Researcher: How does the starting antibody Fv sit on its target, a single-stranded DNA-binding protein from Actinomycetes?

Target: MYGKLTERQWKLIAKNPDSYTGRTYVVYGQVTQFDAATGTDAFRANVGGRNLTYEFEYDTNTLLQGDAGRLSDLVQDDEFQAKVTVLGSFSYDTQIGGETTVPLLRVDSIKVL

Starting design: VH: QVQLVQSGGGVVQPGRSLKLSCLASGYDFDKSVMNWVKQRPGRGLEWIGRIRISSGRLHYNQDFKDRFTISRDKSKNTLYLQMNSLRPEDTAVYYCARKLPGGFNDWGQGTLVTVSS VL: DIQMTQSPSTLSASVGDRVTITCKASENDDIEVSWYQQKPGKAPKLLIYGDDDLHTGVPSRFSGSGSGTDFTLTISSLQPDDFATYYCGQGINFPYTFGQGTKVEVK

This is the structural model for those sequences.
């Protein structure tokens, strides 16, 4: 139902998320942004495939979205385990005028760690 | 090196209170998640609750929430367990422990609390 | 709450034996299991986390495995220092829970 990942498998997904659209996994991370700019139904996090010893080891910038009620207990810096569906890639403009592309995941369930 | 040095235990009568202390050193206490764990004599481990030191955010085992309170003093690098309305079944060794995402990495030496009339 | 049930409760073994301890979770809720060693009068010591990852400084004769609700700690060749009580635990779902322990004692 939701597959466990190795770090290598997560890196492969993160490299080309569009190829994994619709697939379901358990991921881990730390919330980097959840505020008015992201809204109540989306947040940004550093994500990895395994529950890591230190939060700085999560290194994949990722956009996560889901039901606002499901996400309501999250705050910035929270570490989490989430069951996700890959939605593909999301691109946004950076402050210096470039474009950044990150994985886009739907949160199907989430636990604060 | 990480050290968790515990104090505050002893023998008390039922209905009384105790406050246990856990002094942390050798790591960034402010960025840690600290826990209390109970072990009755000859028995297994029972999680009491935790606190994220930076925010003060708490989670408790419901079995303890009504009588036990976890707190900290960031300036003293100290974690506390306030135990009220003590009962004979509270007789145990109490450990403080630092949890990292993988598990309970560091443990104090344990503090014996004995509740008897 | 997720109950963690260990077996056996007590295990008699000799130096050099392969020792296997099992831990069963009451439900499959995507937990990760950690394993701890405790000697009399001492605090528990982390051995394995994330089901199968060896904690720093722990001898390679210790290994973990498992999936779903069934998890295993293996000591490939028991050493004198390994006679102790072992606990599994999960630190994903609140409340955090531990198995009841497995005492490994001299045969």
């Amino acid at each position: 139902m939701y597959g466990k990942l190795t770090e290598r498998q997560w890196k492969l997904i993160a490299k080309n998320p569009d190829s994994y659209t619709g697939r379901t996994y358990v991921v881990y991370g730390q919330v980097t942004q959840f505020d008015a700019a992201t809204g109540t139904d989306a947040f940004r996090a550093n994500v990895g495939g395994r529950n890591l010893t230190y939060e700085f080891e999560y290194d994949t910038n990722t956009l996560l979205q889901g039901d606002a009620g499901r996400l309501s207990d999250l705050v910035q810096d929270d570490e989490f385990q989430a069951k996700v569906t890959v939605l593909g890639s999301f691109s946004y403009d950076t402050q210096i005028g470039g474009e950044t592309t990150v994985p886009l995941l739907r949160v199907d369930s989430i636990k604060v760690l | 090196q990480v050290q968790l040095v515990q104090s505050g235990g002893g023998v008390v009568q039922p209905g009384r209170s105790l406050k246990l202390s856990c002094l942390a050193s050798g790591y960034d206490f402010d960025k840690s998640v600290m826990n209390w764990v109970k072990q009755r004599p000859g028995r297994g481990l029972e999680w009491i609750g935790r606190i994220r030191i930076s925010s003060g955010r708490l989670h408790y085992n419901q079995d303890f929430k009504d009588r036990f309170t976890i707190s900290r003093d960031k300036s003293k690098n100290t974690l506390y367990l306030q135990m009220n309305s003590l009962r004979p079944e509270d007789t145990a060794v109490y450990y403080c422990a630092r949890k990292l995402p993988g598990g309970f990495n560091d443990w104090g030496q344990g503090t014996l609390v004995t509740v008897s009339s | 709450d997720i109950q963690m049930t260990q077996s056996p409760s007590t295990l008699s073994a000799s130096v050099g034996d392969r020792v296997t301890i099992t831990c069963k979770a009451s439900e499959n809720d995507d937990i990760e299991v950690s394993w701890y060693q405790q000697k009399p009068g001492k605090a528990p010591k982390l051995l394995i986390y994330g089901d199968d990852d060896l904690h720093t400084g722990v001898p390679s004769r210790f290994s973990g495995s498992g999936s779903g609700t069934d998890f295993t700690l293996t000591i490939s060749s028991l050493q004198p220092d390994d006679f102790a009580t072992y606990y599994c635990g999960q630190g994903i779902n609140f409340p955090y829970t531990f198995g009841q322990g497995t005492k490994v004692e001299v045969k």

Modeller: All structures and binding effects here are computed, with none tested experimentally. Numbering is sequential along each chain; antibody residues carry VH or VL, and unprefixed residues are the target's.

In CDR-H3, VH Leu100 and VH Pro101 lie against the loop from Asn51 to Tyr54. In CDR-H2, VH Arg50 hydrogen-bonds to the Leu113 backbone, and VH Arg57 pairs with Asp73 and Asp78. In CDR-L1, VL Asp29 and VL Asp30 form salt bridges with Lys111 and Lys83, while VL Glu32 hydrogen-bonds to Tyr28 and Asn51. CDR-L3 meets Lys111 and Leu113.

Researcher: What does VL Phe94Leu do in CDR-L3?

Modeller: It ranks worse. The phenylalanine only grazes Val112, and the mutant cannot be placed reliably on the target, so contacts offer little explanation.

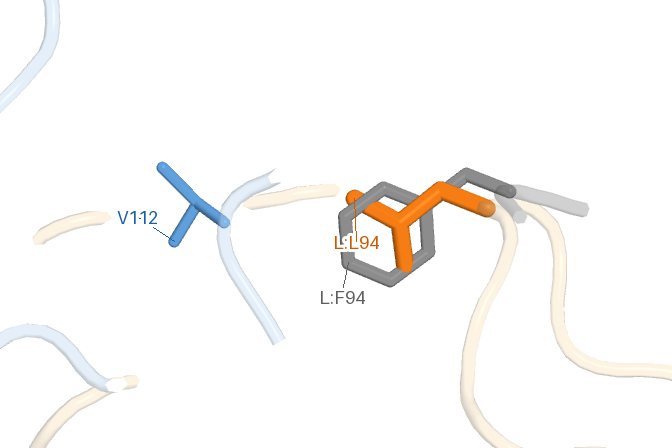
VL Phe94Leu near Val112, with the old side chain gray, the new one orange and target residues blue. Dashes in these pictures mark polar contacts in a single prediction; the description keeps to bonds found in a majority of the models.

Researcher: And VH Phe104Leu with VL Ile92Asn?

Modeller: The ranking is about the same. VH position 104 has no stable target contact either way. VL Asn92 keeps the isoleucine's contact with Leu113 and adds a hydrogen bond to Gln81, while VL Glu32 loses its packing against Asn51. These small shifts may cancel.

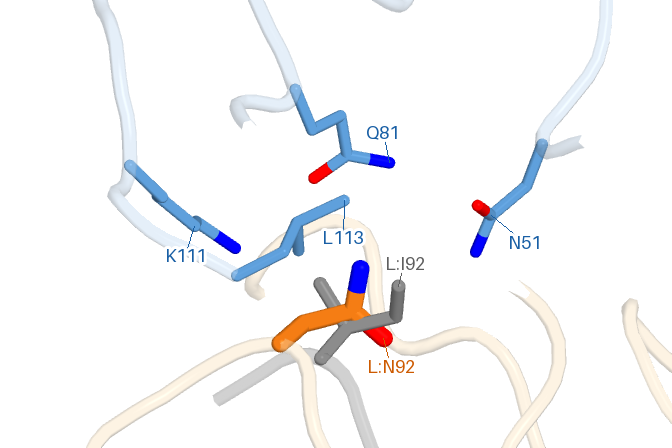
VL Ile92Asn with Asn51, Gln81, Lys111 and Leu113.

Researcher: What about VH Arg57Tyr with VL Tyr49Leu, a framework mutation?

Modeller: This is a poorer predicted binder, with an uncertain placement. Tyrosine cannot reproduce the arginine's salt bridges to Asp73 and Asp78, and leucine replaces a ring that brushes Thr53. Either mutation could be responsible.

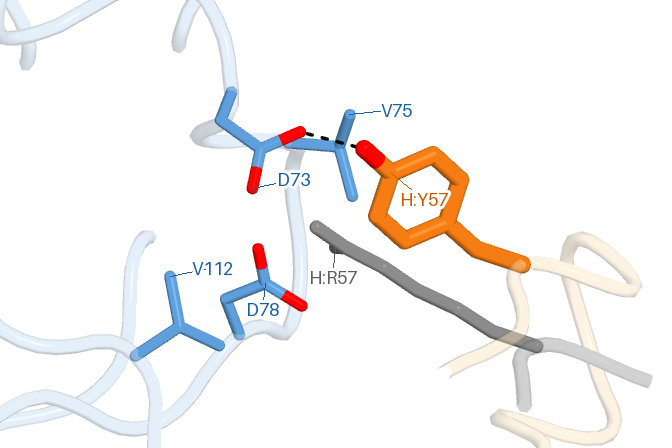
VH Arg57Tyr with Asp73, Val75, Asp78 and Val112.

Researcher: Suppose VL Tyr49Leu comes with VL Ile31Tyr in CDR-L1?

Modeller: That is a large predicted loss, again without a dependable binding position. VL Ile31 has no lasting target contact to lose. The shared leucine is a suspect, but it is never examined alone.

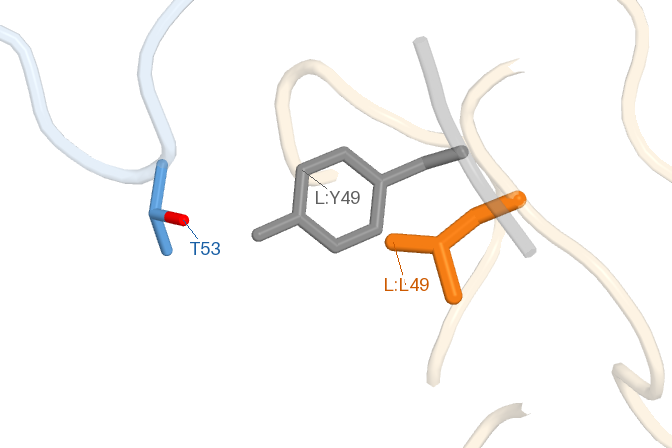
VL Tyr49Leu beside Thr53.

Researcher: How about VH Gly102Glu in CDR-H3 with VL Asp51Pro in CDR-L2?

Modeller: Predicted affinity is essentially unchanged. The glycine's faint contacts with Asn51 and Leu52 disappear, as do the aspartate's salt bridge to Lys4 and hydrogen bonds to Asn51 from other residues. VH Arg52 now rests against Glu79. The Lys4 pairing appears dispensable in this setting.

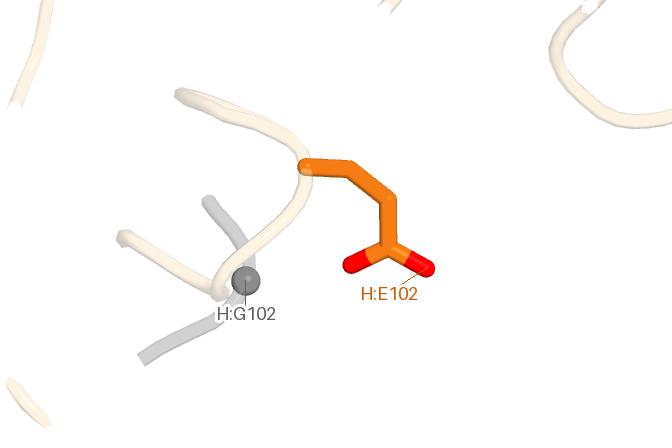
VH Gly102Glu, with no target residue near enough to draw.

Researcher: What happens with VH Pro101Gly?

Modeller: The modelled interface improves greatly, and this becomes the baseline. Proline lies against Asn51, Leu52 and Thr53, with a backbone hydrogen bond to Asn51. Glycine gives up the packing, keeps that bond and adds a backbone-to-backbone hydrogen bond with Thr53. Unlike proline, it has an amide hydrogen to donate, and its small size probably lets the two loops approach closely.

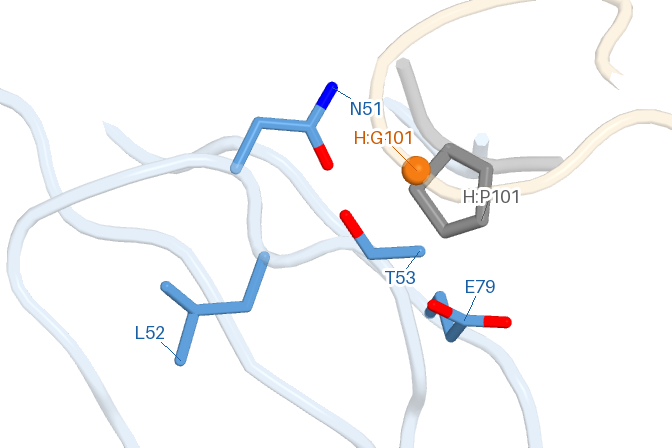
VH Pro101Gly with Asn51, Leu52, Thr53 and Glu79.

Researcher: On that baseline, what does VL Asp30Thr do?

Modeller: It ranks about level. The Lys83 salt bridge goes, but threonine nestles against Val26 and Gln81 and keeps the backbone hydrogen bond to Gln81. Packing seems able to substitute for charge here.

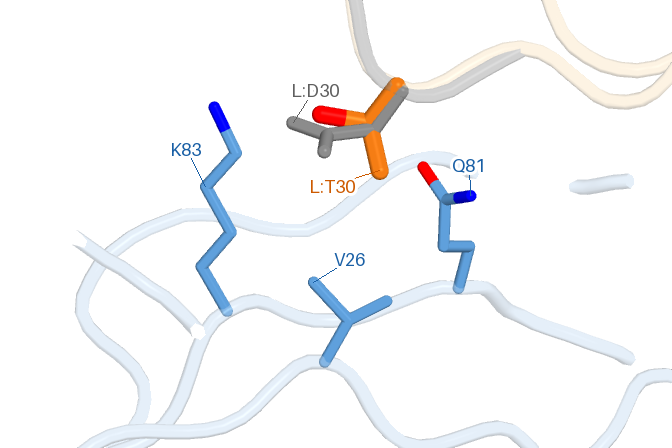
VL Asp30Thr with Val26, Gln81 and Lys83.

Researcher: And VH Gly101Ser?

Modeller: It is expected to reduce affinity. Serine retains glycine's backbone bonds and adds packing, plus hydrogen bonds to the backbone of Leu52 and Thr53. Extra contacts evidently guarantee nothing: even a small side chain may crowd this spot or restrict the loop's shape.

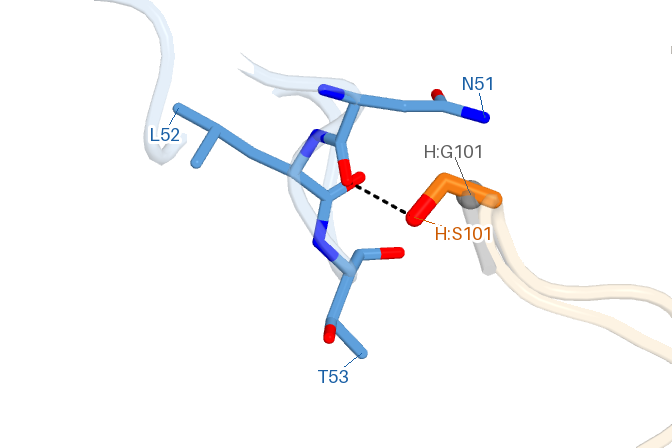
VH Gly101Ser against Asn51, Leu52 and Thr53.

Researcher: What of VH Arg52Trp in CDR-H2 with VH Gly101Phe?

Modeller: The mutant ranks far worse and has no trustworthy placement. Tryptophan removes the charge that pairs with Glu79, while phenylalanine puts a ring where the backbones meet. Both are plausible causes.

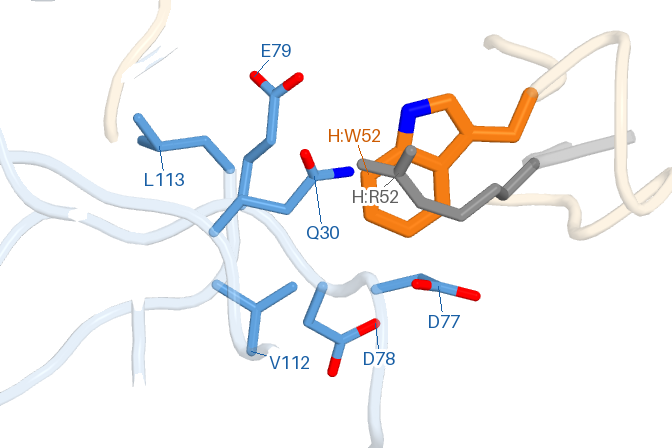
VH Arg52Trp with Gln30, Asp77, Asp78, Glu79, Val112 and Leu113.

Researcher: How does VH Asp30Ser in CDR-H1 fare with VL Gly91Leu in CDR-L3?

Modeller: It is a predicted gain, and both mutations enter the baseline. VH position 30 makes no consistent target contact, and VL position 91 only skims Leu113, before and after. Elsewhere, VH Arg52 gains a salt bridge to Glu55, VH Arg57 meets Val75 and VL Phe94 settles against Val112, while VH Gly101 loses its Asn51 bond. The benefit looks indirect, and neither mutation can be credited alone.

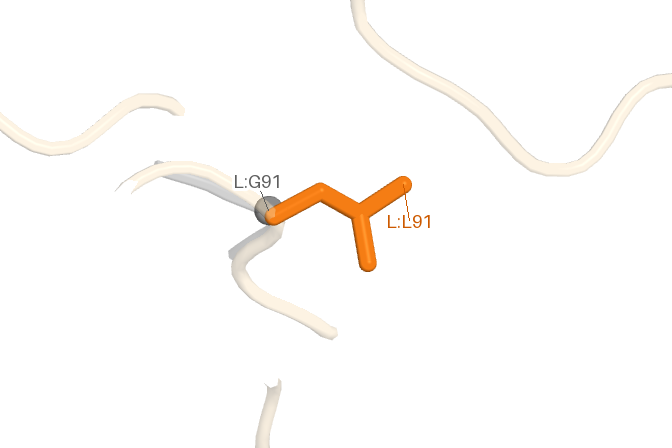
VL Gly91Leu, with no target residue within drawing range.

Researcher: What about VL Asp29Glu?

Modeller: The prediction hardly moves. Glutamate preserves both the salt bridge and the backbone hydrogen bond to Lys111, so either acid's length seems to fit.

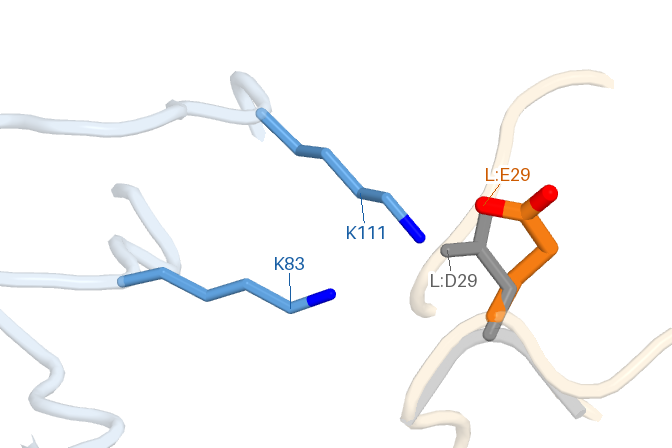
VL Asp29Glu with Lys83 and Lys111.

Researcher: And VL Asp29Ile with VH Lys99Tyr in CDR-H3?

Modeller: The modelled interface deteriorates sharply. Isoleucine loses both links to Lys111. The lysine lightly touches Glu79 and Leu113, and the tyrosine is similarly marginal at Asn51 and Leu113. The VH Arg52 bridge to Glu55 also breaks. Losing the acid may matter, but its effect is not isolated.

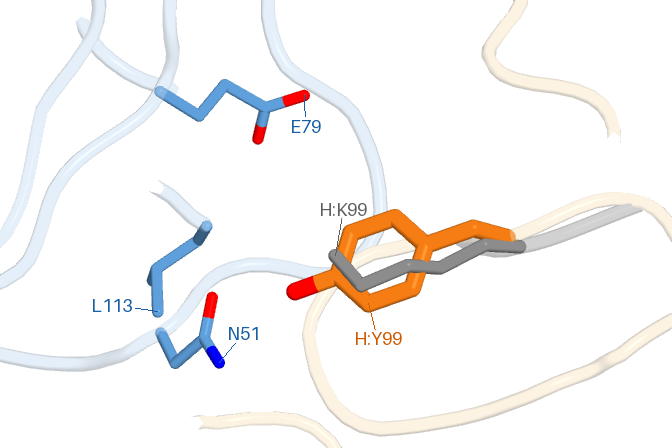
VH Lys99Tyr with Asn51, Glu79 and Leu113.

Researcher: What does VH Ser55Thr in CDR-H2 do with VH Gly101Pro?

Modeller: This is a much poorer predicted binder. Neither serine nor threonine engages the target steadily. Proline lies along the stretch from Asn51 to Glu55 but loses the Thr53 backbone bond, and VH Arg52 lets go of Glu55.

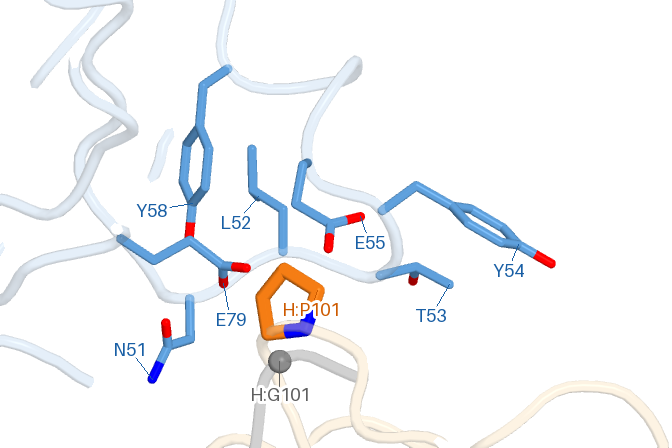
VH Gly101Pro with Asn51 through Glu55, Tyr58 and Glu79.

Researcher: How does VL Phe94Leu behave on the present baseline?

Modeller: Here it ranks about the same, although leucine only brushes Val112 where the ring rested against it. The mutation ranked worse in the starting design, so tolerance apparently depends on the surrounding interface.

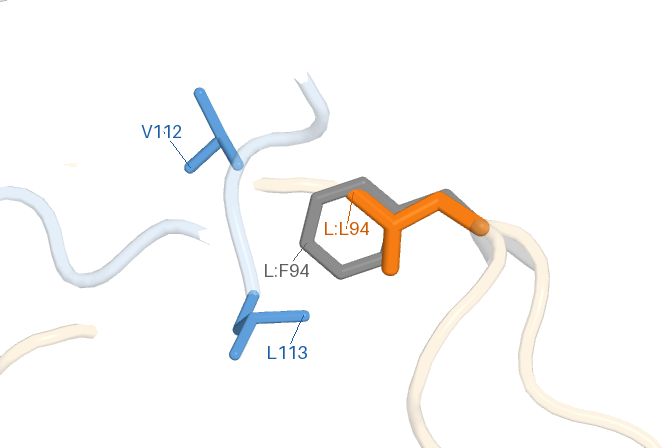
VL Phe94Leu near Val112 and Leu113.

Researcher: And VH Gly101Pro with VH Phe104Tyr?

Modeller: A large predicted loss results. Neither ring at VH position 104 holds a target contact. Proline gains packing and a backbone bond to Asn51, but the Thr53 backbone bond and Glu55 salt bridge disappear.

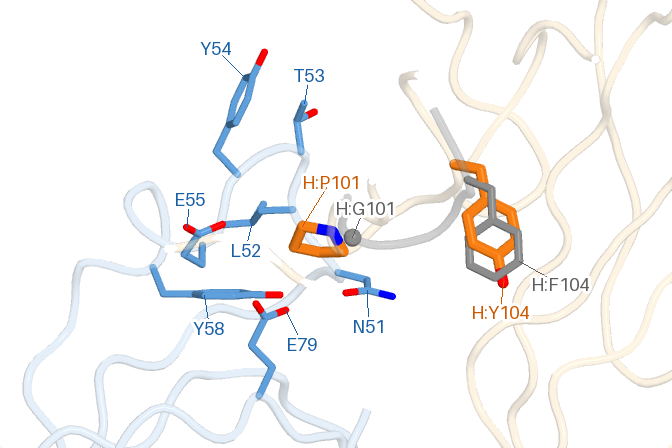
VH Gly101Pro and VH Phe104Tyr with Asn51 through Glu55, Tyr58 and Glu79.

Researcher: What about VH Gly101Pro alone?

Modeller: It ranks far worse. Those same links vanish, despite broader packing and a new hydrogen bond from VL Tyr49 to Thr53. Proline is therefore sufficient for a large drop, and could account for both paired results.

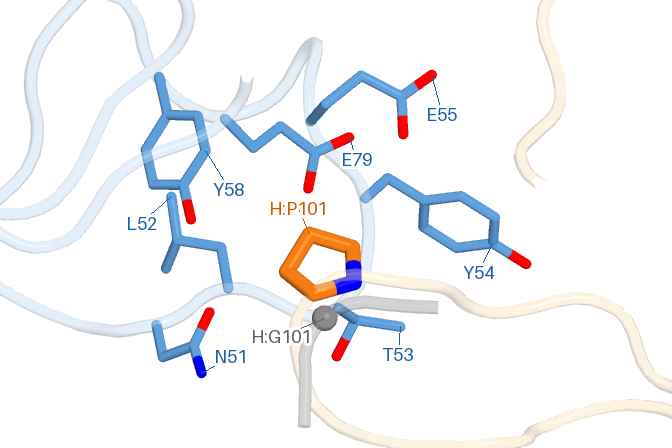
VH Gly101Pro with Asn51 through Glu55, Tyr58 and Glu79.

Researcher: What does VL Tyr49Phe change?

Modeller: Expected affinity stays much the same. Both rings just reach Thr53, suggesting that the hydroxyl contributes little in this baseline.

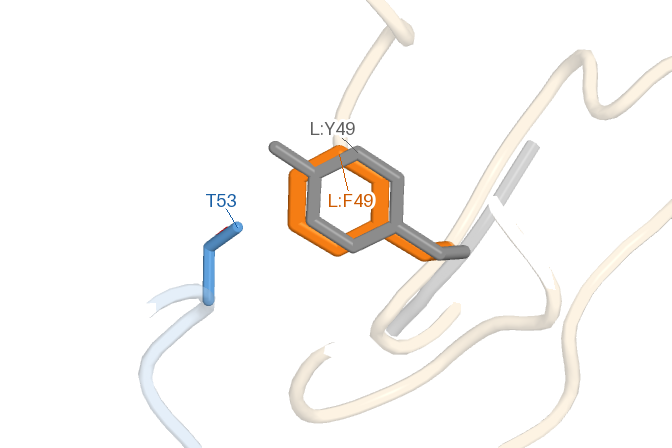
VL Tyr49Phe beside Thr53.

Researcher: And VH Arg57Ser?

Modeller: It ranks roughly level. Serine gives up the Asp73 and Asp78 salt bridges, the hydrogen bond to the Asp73 backbone and the Val75 packing, keeping only a glancing contact with Asp78. VL Phe94 gains contact with Leu113. That may compensate, or the salt bridges may be worth little once the cost of displacing water is paid.

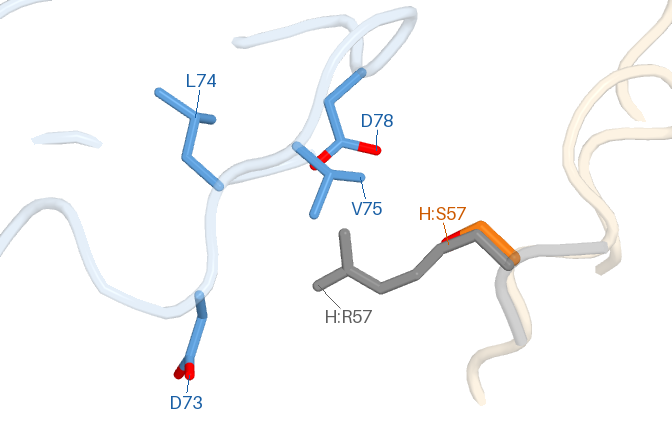
VH Arg57Ser with Asp73, Leu74, Val75 and Asp78.

Researcher: Which design is best overall?

Modeller: The one carrying VH Pro101Gly, VH Asp30Ser and VL Gly91Leu. It ranks far better than the start, and its interface is predicted with confidence.

Final design: VH: QVQLVQSGGGVVQPGRSLKLSCLASGYDFSKSVMNWVKQRPGRGLEWIGRIRISSGRLHYNQDFKDRFTISRDKSKNTLYLQMNSLRPEDTAVYYCARKLGGGFNDWGQGTLVTVSS VL: DIQMTQSPSTLSASVGDRVTITCKASENDDIEVSWYQQKPGKAPKLLIYGDDDLHTGVPSRFSGSGSGTDFTLTISSLQPDDFATYYCGQLINFPYTFGQGTKVEVK

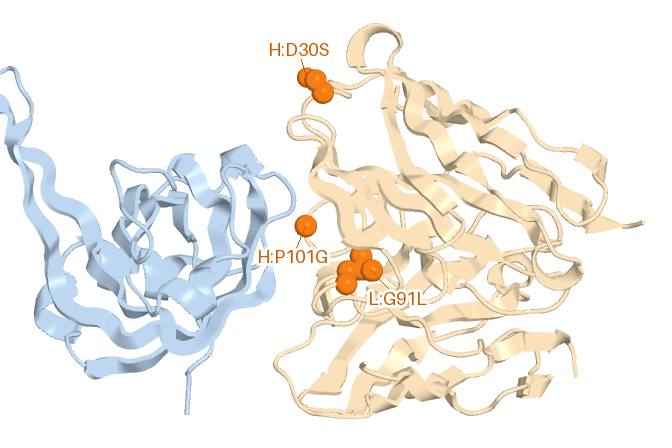
The final complex, with the target pale blue, the binder pale orange and side chains that differ from the start as orange spheres.

Researcher: What does this target want from a binder?

Modeller: The predictions most clearly favor glycine at VH position 101, bonded backbone to backbone with Thr53, while VH Leu100 supplies the neighboring packing. Avoid proline there; even serine ranks worse.

They also favor keeping VH Ser30 and VL Leu91 together and, more tentatively, an acid at VL position 29 for Lys111 and arginine at VH position 52 for Glu55 and Glu79. VH Arg50, VL Glu32 and VL Asn93 supply hydrogen bonds to Leu113, Tyr28 and Asn51, and Lys111 respectively, though none is varied.

There is latitude for threonine at VL position 30, serine at VH position 57 and, in the improved design, leucine at VL position 94. Tyrosine or phenylalanine suits VL position 49, where leucine appears only in poorer mutants. Above all, the predictions favor leaving room for close backbone pairing at Thr53 over adding side-chain contacts there.